The starting design was a nanobody set against a largely helical face of an archaeal ribonuclease P protein component 4.

Target sequence: MKNKSKLKKEVLSTVNNLFKLAEVVSRDNPKLANKYINLARKNAMKVNLKLPRNLKRKFCKHCYSYLVPGKNCRVRMHKSRIIYYCFNCKKYMRFVKR

Starting nanobody: QVQLVESGGGSAQPGGSLRLSCAVSGSISSVQLYGWFRQAPGKQRELVARILKVGGLTNYADSVKGRFTISRDNGWNTVYLQSNSLKPEDSAVYYCNVLSIGSGSSEYYNYWGQGTQVTVSS

Predicted structure:
């Protein structure tokens, strides 16, 4: 039987690479960046990998657009929260600052 | 290090075809994104086509969609650009590009070939 922990580590590496590639292409081709994010999410779902918090902040949880602060989203600090506003779907994401 | 060598450029008539090849050698296991760019005189370098190693997802510039096809061999040692229905505006130096990803959070390495000239007569 294959080790599920080893499989999750391999998928996490693939997911991290896809997020890095999304960043690289996002300036010139935001639709392609979104496709890379969707592929990363599909790979994570196949092995029940919970995305790390730092990656969850990189895309909109509502419309799944790759987020580029200052270009397609606004990031503000309010008290103890980090608030992302997505310009594509006009919805907010809120994270507790840690 | 990664080395890239383009070939297959040359002259074509309008409506003709050329197949560009890019031999990719060296430390290719870390290469995740393969692409073709082009630059005409007096213009900026522009994306033509890309292919993602994971899943084989392709992307094309609007100006070449339906006419150009990016592909690769099984080992990702060669990437191709099949360029059909060529137009004079496709005349440019075509560059192969790969993006290699390191282990660090900001470790991206772009590698470029020397370029191969494509000339489509007007």
């Amino acid at each position: 039987m294959k080790n599920k922990s080893k499989l999750k580590k391999e998928v996490l590496s693939t997911v991290n690479n896809l997020f890095k590639l999304a960043e690289v292409v996002s300036r010139d081709n935001p639709k392609l960046a979104n496709k890379y994010i969707n592929l990363a999410r599909k790979n994570a779902m196949k092995v029940n990998l919970k995305l790390p918090r730092n990656l969850k902040r990189k895309f909109c949880k509502h419309c799944y657009s790759y987020l580029v602060p200052g270009k397609n989203c606004r990031v503000r600090m309010h008290k103890s929260r980090i608030i992302y506003y997505c310009f594509n779907c006009k919805k907010y994401m809120r994270f507790v600052k840690r | 290090q990664v080395q890239l060598v383009e070939s297959g450029g040359g002259s074509a008539q309008p409506g003709g075809s050329l197949r560009l090849s890019c031999a990719v050698s060296g430390s290719i296991s870390s290469v995740q994104l393969y692409g073709w760019f082009r630059q005409a005189p007096g213009k900026q370098r522009e994306l033509v086509a890309r292919i993602l190693k994971v899943g084989g997802l392709t992307n094309y510039a609007d100006s070449v969609k339906g006419r150009f096809t990016i592909s690769r061999d099984n080992g990702w040692n060669t990437v191709y650009l099949q360029s059909n229905s060529l137009k004079p505006e496709d005349s440019a130096v075509y560059y192969c590009n790969v993006l290699s990803i390191g282990s660090g959070s900001s470790e991206y390495y772009n590698y470029w070939g020397q370029g191969t000239q494509v000339t489509v007569s007007s």

Residues are numbered sequentially along each chain, not by an antibody scheme. Every structure and every effect on binding described here was computed, not measured.

All three binding loops reached the target. In CDR1, Q32 and L33 rested on target L21. In CDR2, L52, V54 and L57 covered target T14, L18, K35 and Y36, while N59 met target N29 and L32. CDR3 laid L99, I101 and Y108 across target N17, K20, L21 and V24. Each trial mutated the best binder so far, called the parent, and was judged against it.

Once Y108E was introduced into CDR3, the predicted interaction weakened. The tyrosine had lain against target K20 and V24, and with glutamate the binder could not be placed reliably. A charge that might pair with lysine was apparently a poor exchange for a ring that could cover nonpolar surface.

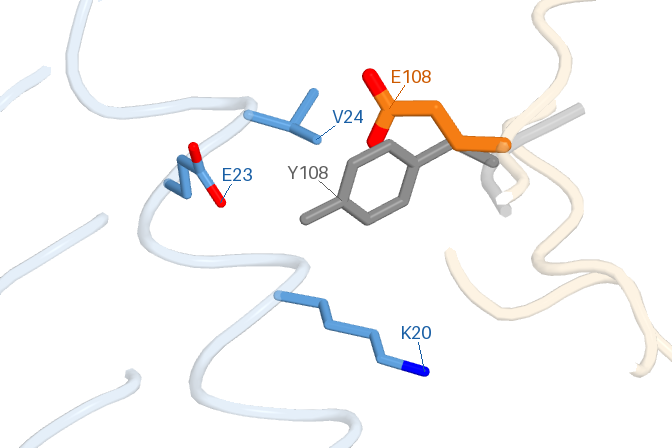
Y108E beside target K20, E23 and V24, with the old side chain gray, the new one orange and target residues blue. The close-ups each come from a single predicted structure, whose polar contacts are dashed; the description keeps to bonds found in a majority of the models.

With G104A, also in CDR3, the modelled interaction was essentially undisturbed. The glycine backbone had formed a hydrogen bond to target K20, whereas alanine kept no consistent contact. That bond probably contributed little, and the parent was retained.

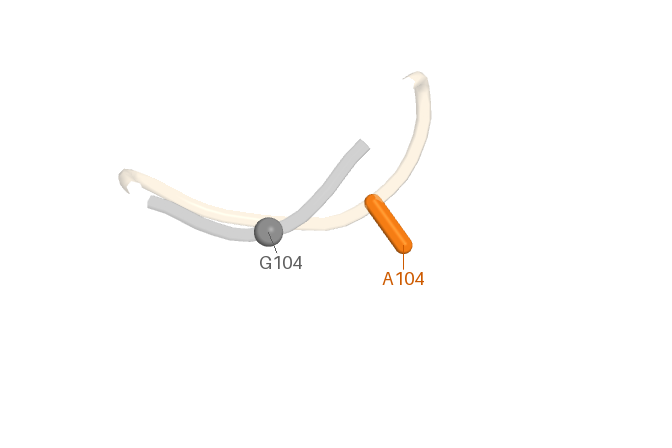
G104A, with no target residue near enough to be drawn.

Predicted binding after L57S in CDR2 moved sharply downward. Leucine had nestled against target K35 and Y36, and the serine variant found no dependable pose. A small polar group was presumably unable to cover the tyrosine ring and the hydrocarbon stem of the lysine.

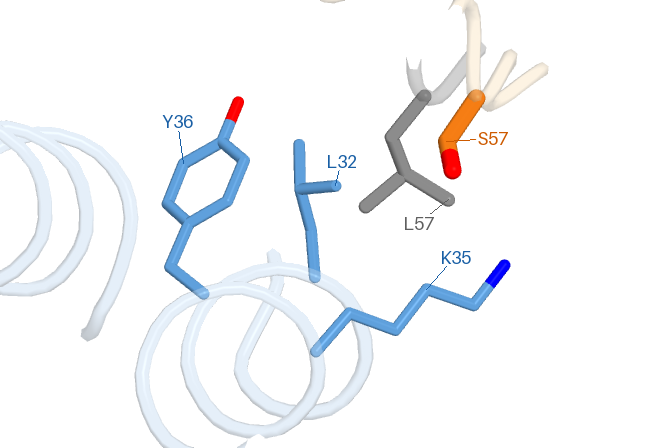
L57S beside target L32, K35 and Y36.

Computed affinity following G104Y and S105E together turned out lower. Y104 only grazed target K20, without glycine's backbone hydrogen bond. E105 brushed target K20, as serine had, and also K58, but formed no salt bridge. Binder Q32 gained a contact with target N17, yet the pair still fell short, and neither CDR3 mutation could be blamed individually.

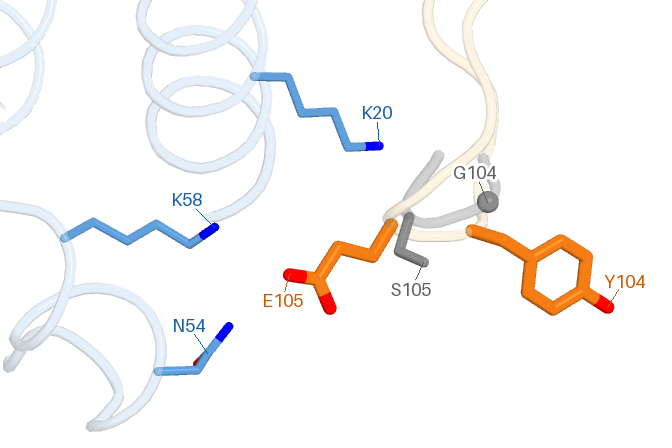
G104Y and S105E with target K20, N54 and K58.

In the L99F variant, predicted recognition of the target was much poorer. This CDR3 leucine had sat against target V24, and phenylalanine left the binder without a convincing placement. Both residues are hydrophobic, so the likely difficulty was the size and flatness of the ring.

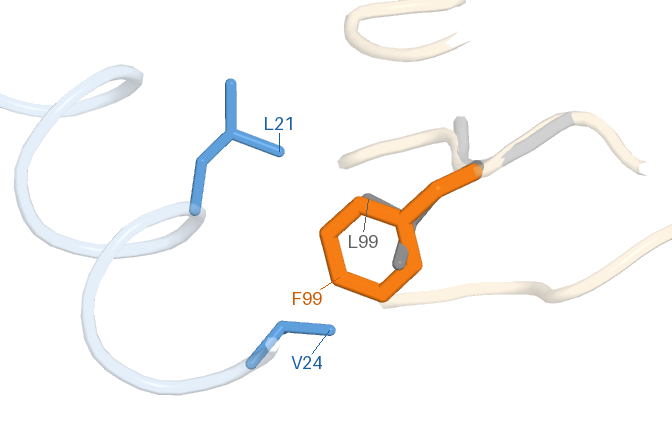
L99F near target L21 and V24, with the variant laid onto the parent's pose.

Once Q32Y and L33I were introduced into CDR1, the modelled interaction weakened greatly. Both original residues had leaned on target L21, and the double mutant had no reliable pose. The added ring, the branch close to the backbone, or both may have spoiled the fit around that leucine.

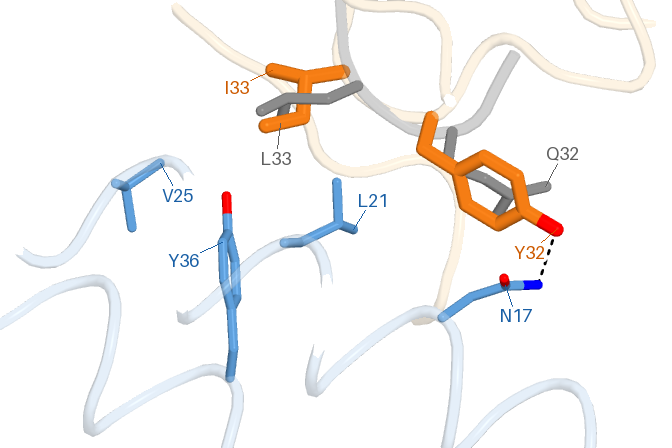
Q32Y and L33I with target N17, L21, V25 and Y36.

Due to L52F in CDR2, the predicted interaction was undermined. Leucine had fitted against target L18 and Y36, but phenylalanine met target K20 and L21 instead, with the binder in a different pose. The shift suggested that the original site could not readily hold the ring.

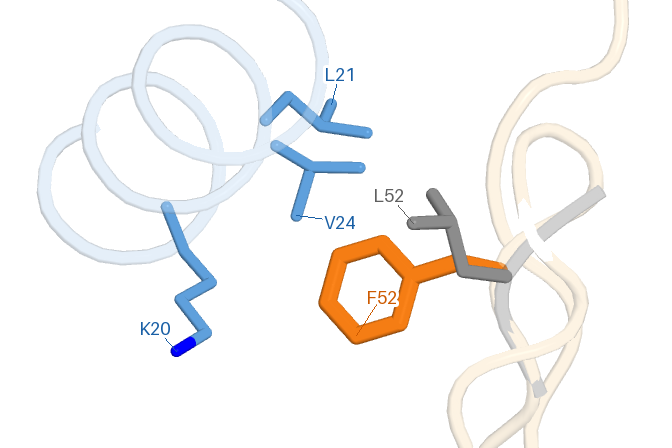
L52F near target K20, L21 and V24, with the parent laid onto the new pose.

Computed binding after L52I moved far downward. No trustworthy pose remained in place of the leucine's packing with target L18 and Y36. Isoleucine has the same volume as leucine but branches nearer the backbone, so this site appeared to discriminate by shape as well as size.

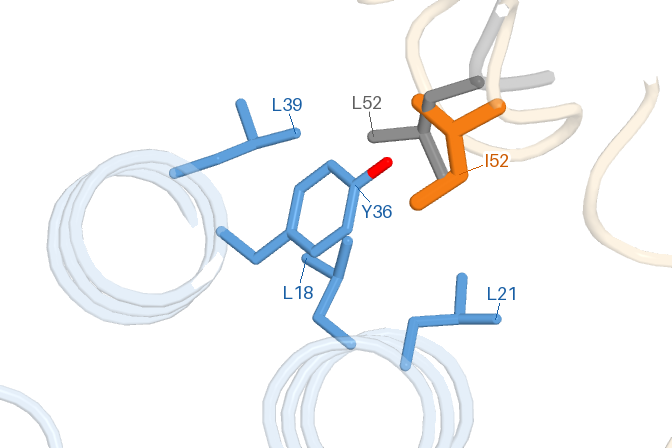
L52I among target L18, L21, Y36 and L39.

Predicted affinity following L57I turned out higher. Isoleucine kept the leucine's contacts with target K35 and Y36 and also reached L39. Together with the serine result, this suggested that the position needed hydrophobic bulk, and that different branching covered the helix more fully. The very substitution that had failed at binder position 52 helped here, and this variant became the parent.

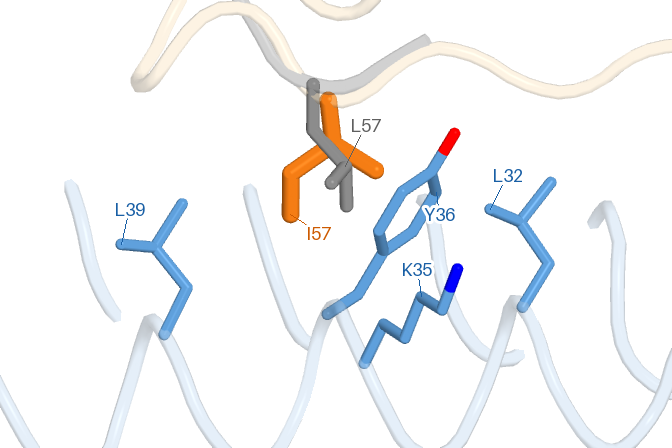
L57I with target L32, K35, Y36 and L39.

In the V54I variant, modelled recognition was poorer. In the new parent this CDR2 valine touched target T14, and isoleucine did the same. The extra carbon brought no new partner, but the contacts did not explain the loss.

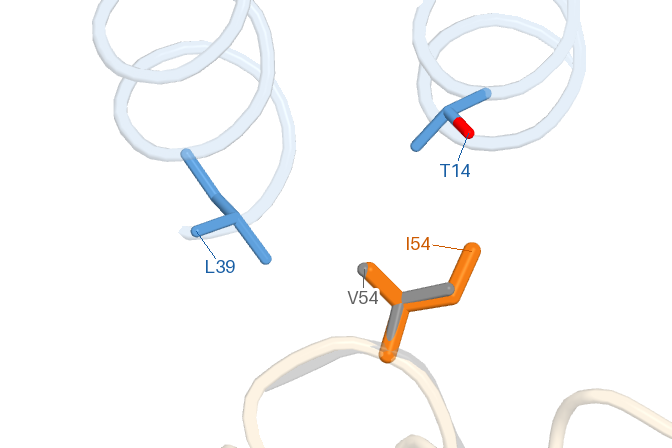
V54I near target T14 and L39.

Once E107R was introduced into CDR3, the predicted interaction strengthened. Glutamate had only skimmed target K20, and arginine held no lasting contact at all. The contacts therefore offered no explanation, although an indirect effect on the loop was possible. E107R joined L57I in the parent.

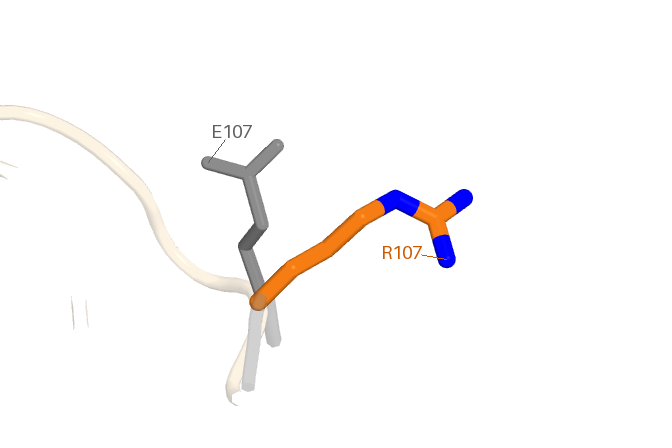
E107R, with no target residue within drawing range.

Due to N59D in CDR2 and G102Y in CDR3, the computed interaction was reinforced. In the parent, N59 had rested on target L32. Aspartate kept that contact and formed a hydrogen bond to target N29, although it lay near the like charge of target D28. Binder R50 also gained a salt bridge to D28 and packing against target V25, and its positive charge may have offset the repulsion between the acids.

Position 102 made no stable target contact as either glycine or tyrosine. The visible gains thus lay around position 59, but neither mutation was tested alone, and both were carried forward.

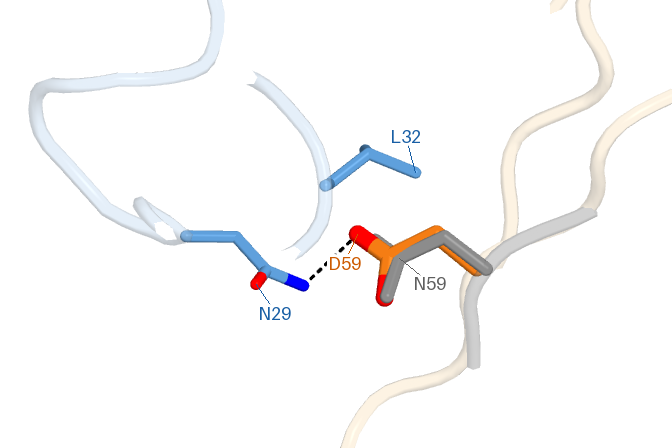
N59D beside target N29 and L32.

Predicted binding after T58F and I101Y moved steeply downward. T58 in CDR2 had been at the fringe of target L32, whereas I101 in CDR3 had packed against target N17, K20 and L21. The variant could not be positioned with confidence. Crowding at the well-engaged position 101 was a plausible cause, though T58F could have contributed.

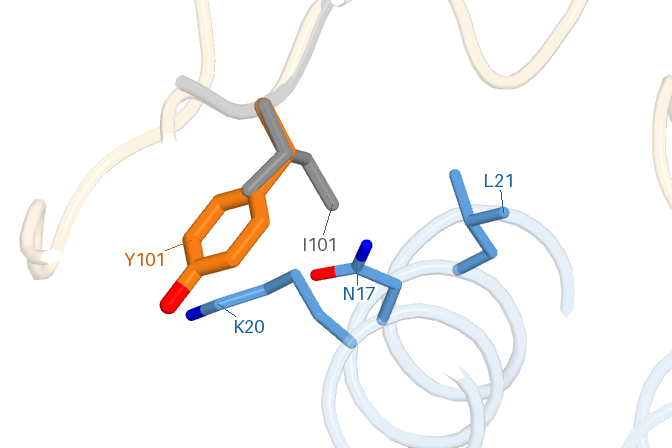
I101Y near target N17, K20 and L21, with the variant laid onto the parent's pose.

Modelled affinity following L52W turned out far lower. Leucine still lay against target L18 and Y36 in the parent, and tryptophan gave no credible pose. Its double ring was probably too large for the space between the target's helices.

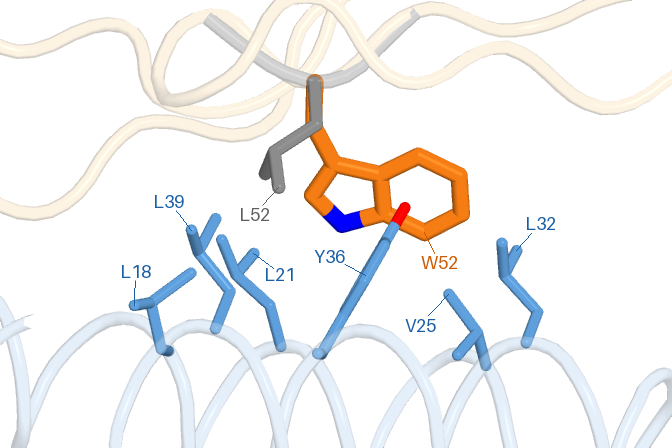
L52W among target L18, L21, V25, L32, Y36 and L39, with the variant laid onto the parent's pose.

When L52F was tried again, now on the updated parent, predicted recognition was much poorer. This time no reliable alternative pose replaced the packing against target L18 and Y36. The gains elsewhere had evidently not relaxed the preference for leucine's shape.

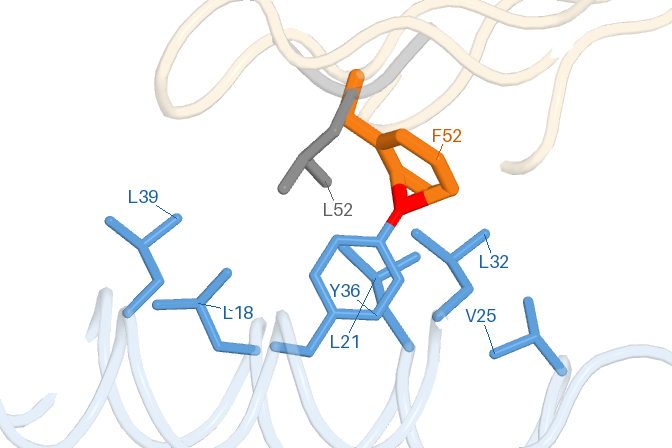
L52F among target L18, L21, V25, L32, Y36 and L39.

Once S106G was introduced into CDR3, the predicted interaction persisted almost unaltered. Serine had made only glancing contact with target K20, while glycine formed a backbone hydrogen bond to it. As with G104A, such a bond seemed to matter little, and the mutation was not kept.

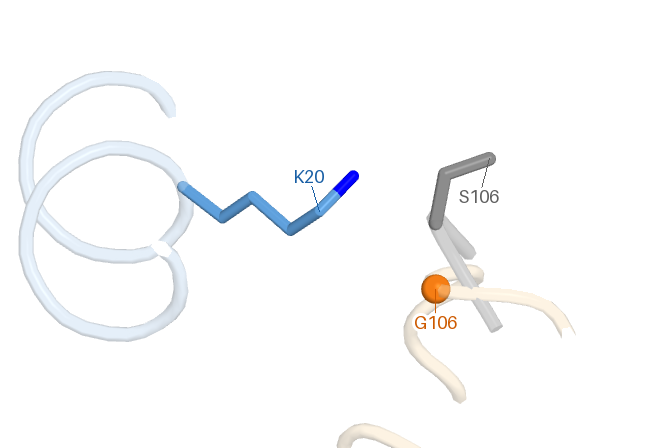
S106G beside target K20.

The best design overall carried L57I, N59D, G102Y and E107R. Its interface was modelled with confidence, and it was predicted to bind far better than the starting nanobody.

Final nanobody: QVQLVESGGGSAQPGGSLRLSCAVSGSISSVQLYGWFRQAPGKQRELVARILKVGGITDYADSVKGRFTISRDNGWNTVYLQSNSLKPEDSAVYYCNVLSIYSGSSRYYNYWGQGTQVTVSS

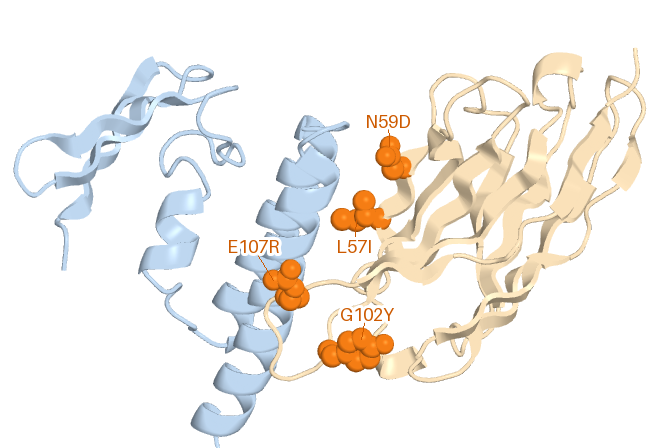
The whole final complex, with the target pale blue, the binder pale orange and the side chains that differ from the start as orange spheres.

Taken together, the predictions favored closely fitted aliphatic side chains on this target's helical face. The binder did best with leucine at 52 against target L18 and Y36, isoleucine at 57 against K35, Y36 and L39, and valine at 54 against T14 and L39. Binder Q32, L33, L99 and I101 surrounded target L21, and Y108 supplied an aromatic cover for target K20 and V24. At the polar edge, the favored arrangement paired binder R50 with target D28 and binder D59 with target N29. R107 and Y102 belonged to the best design without a clear contact role, the latter tested only alongside D59.

The predictions argued against aromatic rings at binder positions 52 and 99, isoleucine at 52 or 54, and trading the packing at 57 or 108 for a small polar or acidic group. Rings at 32, 58, 101 and 104 were also suspect, though each was tried only in a double mutant. Backbone hydrogen bonds from CDR3 to target K20 counted for little, and the shape of the hydrophobic contacts appeared to matter much more.